# Side-chain replacements in an antibody Fv against a bacterial cytoplasmic protein

The target is a bacterial cytoplasmic protein, or possibly one domain of it: MAEPTNGEIRMDAANLYREESYTDLKAGTLRKLVPVKPDGTDDPARAPVFSVATQVMTPAGILPLSGEVAGAKTLEEAVAGFSAAIKQALADLREEMEAVQRERASQIVVPGRNTPPPPPDLLMR

The starting antibody Fv: VH: QVQLVQSGAEVKKPGSSVKVSCKASGYAFEFSLFSWVRQAPGQGLEYLGYIEGVFGNTNYNDKFKGRVTITADKSTSTAYMELSSLRSEDTAVYYCAREILLIQLGDIHVWGQGTMVTVSS VL: DVVMTQSPLSLPVTLGQPASISCRSSQSLVDSNGDTWLYWFQQRPGQSPRRLIYKVSNRASGVPDRFSGSGSGTDFTLKISRVEAEDVGVYYCMQQLHLPYTFGQGTKLEIK

Predicted structure:
Amino acid sequence: MAEPTNGEIRMDAANLYREESYTDLKAGTLRKLVPVKPDGTDDPARAPVFSVATQVMTPAGILPLSGEVAGAKTLEEAVAGFSAAIKQALADLREEMEAVQRERASQIVVPGRNTPPPPPDLLMR
Amino acid sequence: QVQLVQSGAEVKKPGSSVKVSCKASGYAFEFSLFSWVRQAPGQGLEYLGYIEGVFGNTNYNDKFKGRVTITADKSTSTAYMELSSLRSEDTAVYYCAREILLIQLGDIHVWGQGTMVTVSS
Amino acid sequence: DVVMTQSPLSLPVTLGQPASISCRSSQSLVDSNGDTWLYWFQQRPGQSPRRLIYKVSNRASGVPDRFSGSGSGTDFTLKISRVEAEDVGVYYCMQQLHLPYTFGQGTKLEIK
Repeated sequence: MAEPTNGEIRMDAANLYREESYTDLKAGTLRKLVPVKPDGTDDPARAPVFSVATQVMTPAGILPLSGEVAGAKTLEEAVAGFSAAIKQALADLREEMEAVQRERASQIVVPGRNTPPPPPDLLMR
Repeated sequence: QVQLVQSGAEVKKPGSSVKVSCKASGYAFEFSLFSWVRQAPGQGLEYLGYIEGVFGNTNYNDKFKGRVTITADKSTSTAYMELSSLRSEDTAVYYCAREILLIQLGDIHVWGQGTMVTVSS
Repeated sequence: DVVMTQSPLSLPVTLGQPASISCRSSQSLVDSNGDTWLYWFQQRPGQSPRRLIYKVSNRASGVPDRFSGSGSGTDFTLKISRVEAEDVGVYYCMQQLHLPYTFGQGTKLEIK
């Protein structure tokens, strides 16, 4: 049973992970989240989570992309799923951007490389 | 690894349109910026515009007064450039170029072989 | 539009000697993050252009180390330390900061 929070930012001791970061110095970063108990030892009752991250340079500027590697249980599987996970992260972002555009019925302004970032409500996740 | 293959040469009459294709291979199409550049005989390079695969946004050189349309088809990995209301001064080789937008791969930039478009009466 | 001005437009060079090409932009090519968006391209006779240098000084993959780029702001230089026969062609600078992107006029390099 979770107690109501008083607006304080608190870390959930029951949901701790040790982060391991892997990169090929080229395509991007793969992060392995290894579940741990509050004392820092491995928690075998929970499965590891893999996520991917990369950066895209558009005429509008740098766009970070990240997402979970669905179904990956090992590092080898996560590496094999890296490309698909990045493509899915882009597809999800496109869907979010299209939903924001429909809701606001407004023209999207695409900034140049030397243009200030768009307002946050145009980039809603 | 990454290649661009363009459609063949075309001979067109003034007032007509031409659509040049640019088939891409290699990296995922979405992470590309496709540029179109032309070169009239004996002349330098002139930028026409781009389409980027991330959001599908385009930009066009206003010199062409809306005669240029750049599109892309992800399902066939093909970018297109259409130039309408052709004039004799549009006679040129038309190139597509692809830049891979993933920052850590940042030096991948390739050109197609060019497509000669001749506009003559 | 940003005007890119190259000098010289014709560059005859003795085989094995250095060559230098200047490029000047009508506006700064430095973005708000401090990156400079100046590129160099080579077009050999009868071929498509290829990228030699990206962001002022970085050689593209497969470009020999005799090619180097330098400069800042609005003034840029491409140098070839020892010209070889395969270097014959036209060299273009290009800016990719201000839309529309623009090229210099080209510098035709020839062996004397």

Every structure and binding outcome here is a computed prediction, with no measurement behind it.

## CDR-H3 and the target's loop and strand

Round 1 makes heavy-chain Q104->G (numbering runs sequentially along each chain), and predicted binding is improved. The glutamine rests against target loop residue K26, whereas glycine forms a backbone-to-backbone hydrogen bond with it. The pose shifts, and heavy-chain I103 loses contact with target V56. Glycine's flexibility may let the two backbones approach. G104 is carried forward.

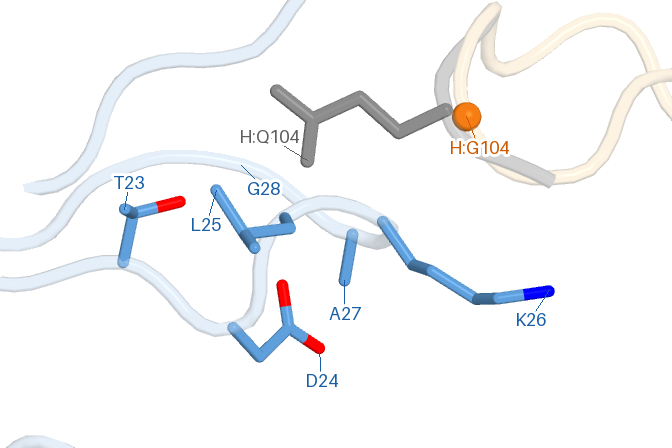
Heavy-chain Q104->G, with the old side chain in gray, the new residue in orange and target T23 to G28 in blue. Only one of the repeated predictions is pictured each time, with dashes for its possible hydrogen bonds; the text follows the consensus of the predictions, so the two can differ.

Round 2 combines heavy-chain Y27->H and L101->W, and the pair greatly underperforms the best design so far in silico. Y27 has no stable target contact, but L101 lies against target V56 and M57 and hydrogen-bonds to the M57 backbone. The variant cannot be placed reliably. Tryptophan may crowd the strand, although neither replacement is tested alone.

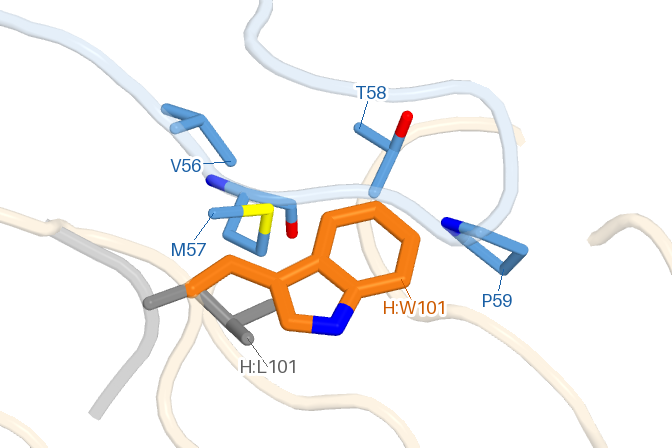
Heavy-chain L101->W beside target V56, M57, T58 and P59.

## The tip of CDR-H2

In round 3, heavy-chain F55->Y is predicted to impair binding severely. The phenylalanine sits among target L63, L93 and M97, and with tyrosine no dependable pose emerges. The added hydroxyl plausibly lacks a partner in this nonpolar patch.

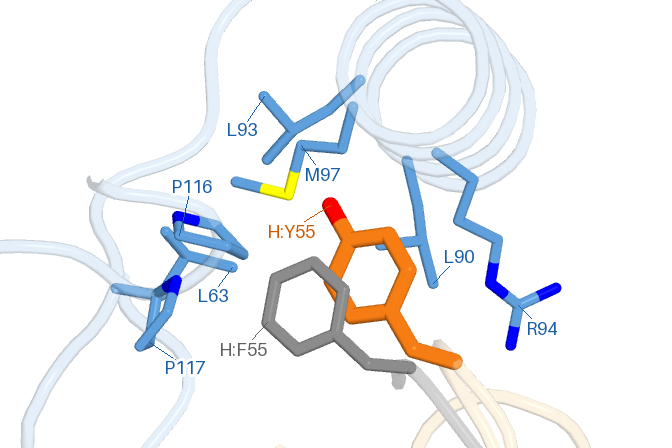
Heavy-chain F55->Y laid onto the earlier pose, near target L63, L93 and M97.

Round 4 tries heavy-chain V54->W, with a strongly negative predicted effect. Valine touches target T58 and L90 while its backbone hydrogen-bonds to target R94. The variant has no trustworthy pose, suggesting that the space between strand and helix cannot hold so large a ring.

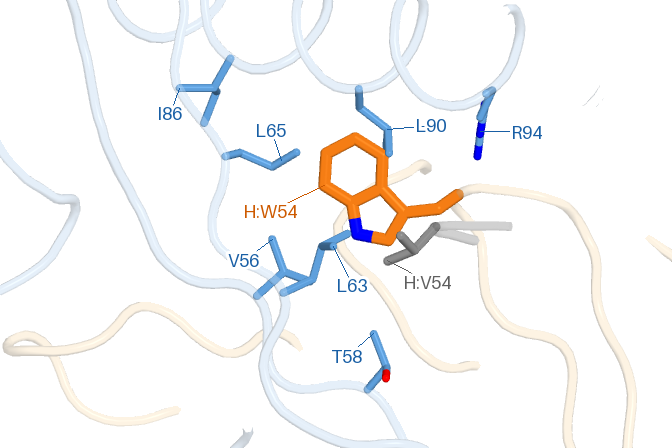
Heavy-chain V54->W laid onto the earlier pose, near target T58, L90 and R94.

## Around target M57 and R94

Round 5 introduces heavy-chain G106->L, which is expected to help. This CDR-H3 glycine makes no lasting contact, while leucine reaches target M57, probably burying more of that nonpolar side chain. As the pose shifts, heavy-chain F55 trades target L93 for R94, and heavy-chain E30 leaves target K87. L106 is kept.

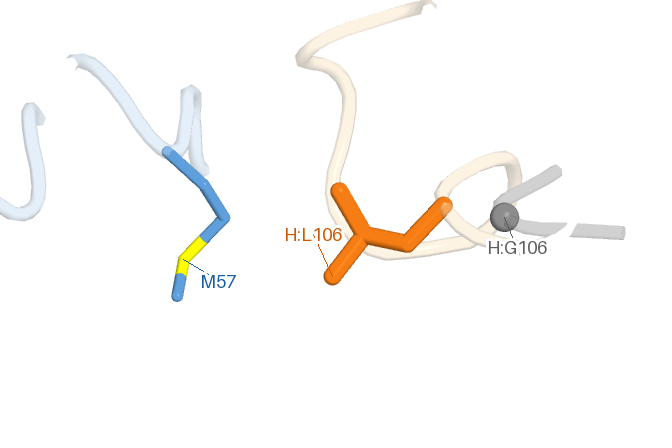
Heavy-chain G106->L beside target M57.

Round 6 makes heavy-chain E30->D in CDR-H1, and it outperforms the best design so far in silico. Glutamate leans on target L90, whereas aspartate lies against target R94 and forms a salt bridge with it. The shorter side chain seems to position the same charge better. Heavy-chain V54 and L101 lose their respective contacts with target T58 and V56, but D30 is carried forward.

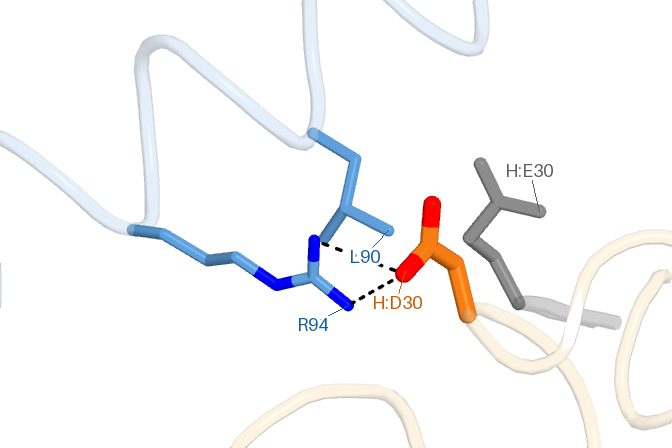
Heavy-chain E30->D with target L90 and R94.

In round 7, heavy-chain D30->N sharply reduces predicted binding. The salt bridge disappears, the pose moves, and asparagine only grazes target R94. Because the two side chains are nearly the same size, the comparison points to the negative charge as the useful feature.

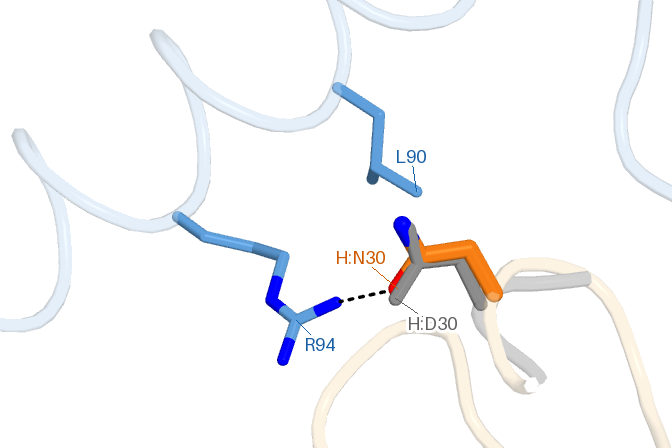
Heavy-chain D30->N with target L90 and R94.

Round 8 tests heavy-chain I103->S, and predicted binding is reduced. Serine preserves the backbone hydrogen bond to target Q55 and the contact with M57, but loses isoleucine's packing against Q55. Heavy-chain G104 regains its bond to target K26, which comes and goes between models. Backbone pairing apparently cannot make up for the smaller, more polar side chain.

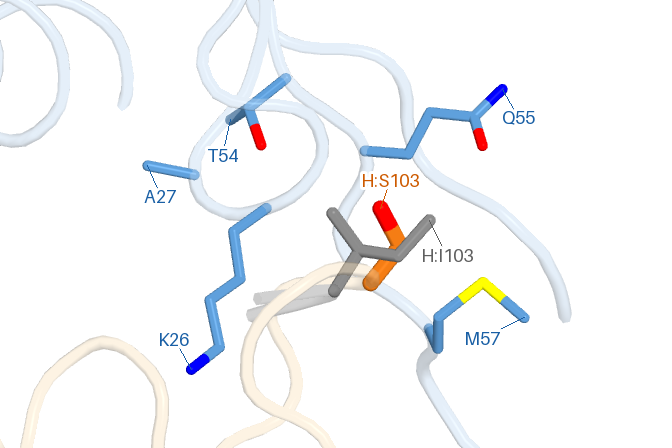
Heavy-chain I103->S near target K26, Q55 and M57.

## The target's helix and loops

Round 9 pairs heavy-chain F55->L with light-chain Y101->W, and the predicted effect is positive. Leucine contacts target M97, where phenylalanine touches L63 and L93. In CDR-L3, tryptophan settles against target P59, which tyrosine hardly reaches. Heavy-chain V54 also gains target V56. A better nonpolar fit at either site could be responsible, so neither replacement can take the credit alone. Both are kept.

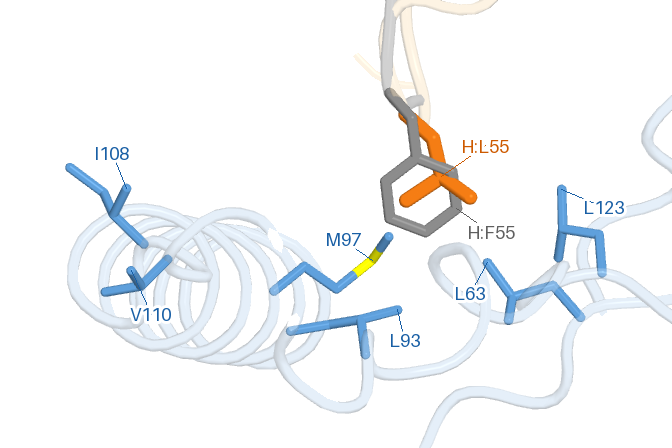
Heavy-chain F55->L near target L63, L93 and M97.

With heavy-chain D107->E in round 10, predicted binding is essentially unchanged. The CDR-H3 aspartate has no regular partner, and the longer glutamate forms a salt bridge with target K26. The cost of ordering two flexible side chains and displacing their water may cancel the attraction. D107 stays.

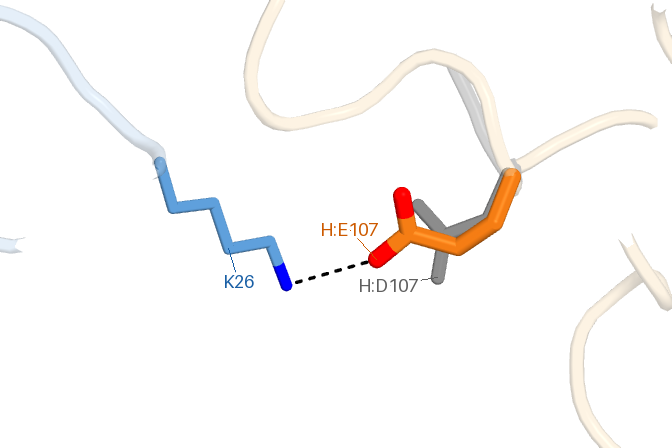
Heavy-chain D107->E beside target K26.

Round 11 makes heavy-chain F31->W in CDR-H1, which is expected to hurt. Both rings contact target V56, L65, I86, K87 and L90. Elsewhere, heavy-chain D30 gains packing against target R94, while heavy-chain I103 loses target M57. The local contacts do not explain the decline, though the larger ring may disturb the fit farther along the strand.

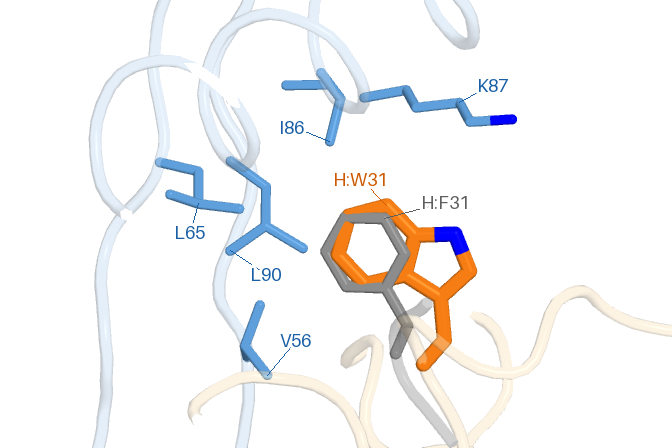
Heavy-chain F31->W among target V56, L65, I86, K87 and L90.

## The target's strand and its surroundings

Round 12 tries heavy-chain I103->R, and predicted binding is greatly reduced. Arginine retains the backbone bond to target Q55 and the packing against Q55 and M57, and heavy-chain G104 again bonds to target K26. These contacts leave the loss unexplained. Taken with the serine result, it suggests that this position prefers a substantial nonpolar side chain.

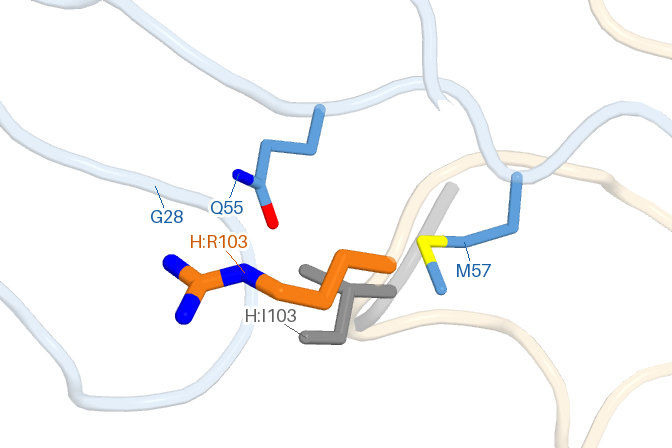
Heavy-chain I103->R, with the old binder laid onto the new pose, near target G28, Q55 and M57.

Round 13 combines heavy-chain D30->P and G104->Q, and the design underperforms by a wide margin in silico. Beforehand, D30 touches target L90 and pairs with R94, while G104 just brushes target K26 and A27. Afterward, no pose is credible. Proline removes the charge and constrains the backbone, and glutamine undoes round 1, so either or both could contribute.

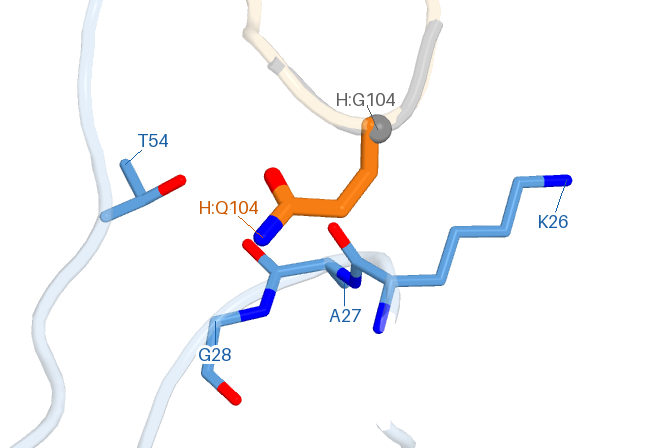
Heavy-chain G104->Q laid onto the earlier pose, near target K26, A27, G28 and T54.

In round 14, heavy-chain L33->W and light-chain N33->M together are predicted to impair binding heavily. The leucine rests on target P59, and the asparagine only skims target I62. The variant's placement is too uncertain to read. Crowding at target P59, already flanked by heavy-chain Y50 and light-chain W101, is plausible, but the two effects cannot be separated.

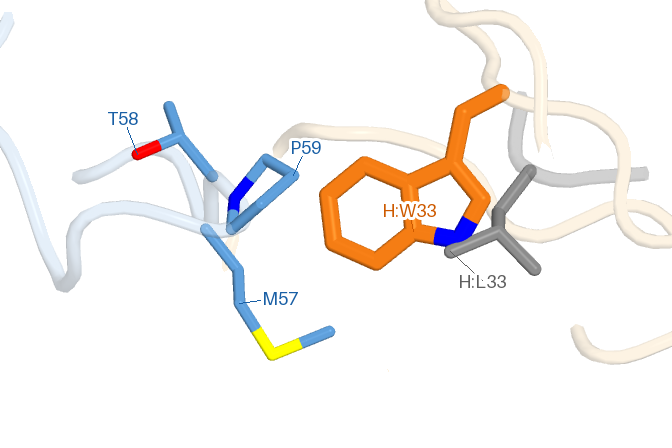
Heavy-chain L33->W beside target M57, T58 and P59.

Round 15 makes light-chain D35->M in CDR-L1, with a roughly neutral predicted effect. Aspartate scarcely meets target M57, whereas methionine lies against it in a shifted pose. Several binder residues already cover target M57, so another may add little. The replacement is not kept.

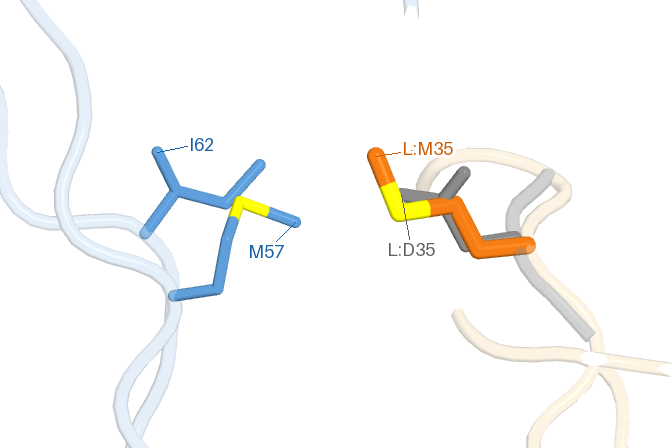
Light-chain D35->M with target M57 and I62.

Round 16 introduces heavy-chain N57->E in CDR-H2, which is expected to hurt badly. The asparagine has no consistent target contact, and the variant gives no reliable pose, so contacts offer no explanation. The new charge might disturb the loop or its surroundings.

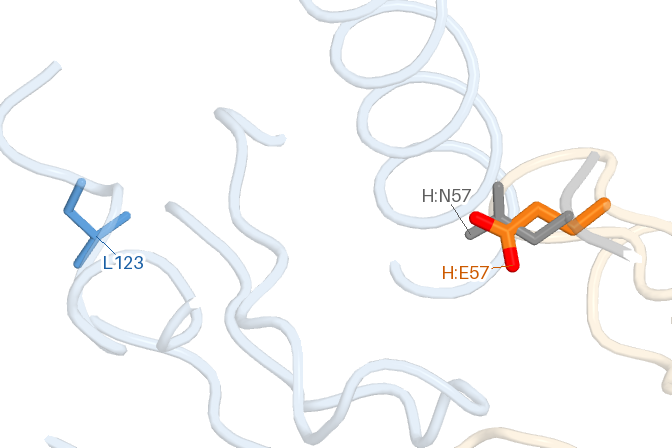
Heavy-chain N57->E with target L123.

## The whole interface

The best design overall comes from round 9 and carries heavy-chain E30->D, F55->L, Q104->G and G106->L, plus light-chain Y101->W. Its predicted binding is much improved over the start, and its interface is modelled with moderate confidence.

Its sequence: VH: QVQLVQSGAEVKKPGSSVKVSCKASGYAFDFSLFSWVRQAPGQGLEYLGYIEGVLGNTNYNDKFKGRVTITADKSTSTAYMELSSLRSEDTAVYYCAREILLIGLLDIHVWGQGTMVTVSS VL: DVVMTQSPLSLPVTLGQPASISCRSSQSLVDSNGDTWLYWFQQRPGQSPRRLIYKVSNRASGVPDRFSGSGSGTDFTLKISRVEAEDVGVYYCMQQLHLPWTFGQGTKLEIK

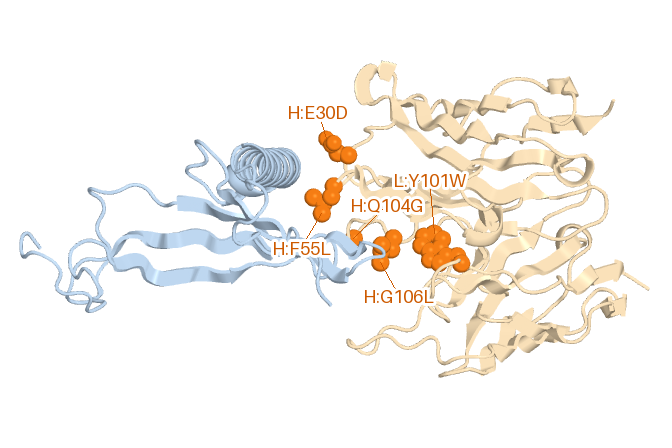
The final complex, with the target in pale blue, the binder in pale orange and side chains that differ from the start as orange spheres.

The predictions favor a binder that pairs with the target's strand and covers it with nonpolar side chains. Heavy-chain L101 and I103 make backbone hydrogen bonds to target M57 and Q55, respectively, while heavy-chain L106 and light-chain W37 help enclose M57. Glycine is preferred to glutamine at heavy-chain 104.

Along the target's helix, they favor a short acid at heavy-chain 30 to pair with target R94, which also bonds to the backbone of heavy-chain G53 and V54. Phenylalanine suits heavy-chain 31, and a compact nonpolar residue suits heavy-chain 54. Heavy-chain L55 on target M97 and light-chain W101 on target P59 are supported only as a pair, with heavy-chain L33 and Y50 also covering that proline.

The predictions argue against neutralizing heavy-chain D30 and, on the same chain, against tryptophan at 31 or 54, tyrosine at 55, glutamate at 57, and serine or arginine at 103. Tryptophan at heavy-chain 33 or 101 is also suspect, though each appears only alongside another replacement. The extra contacts from heavy-chain E107 and light-chain M35 bring no clear predicted gain.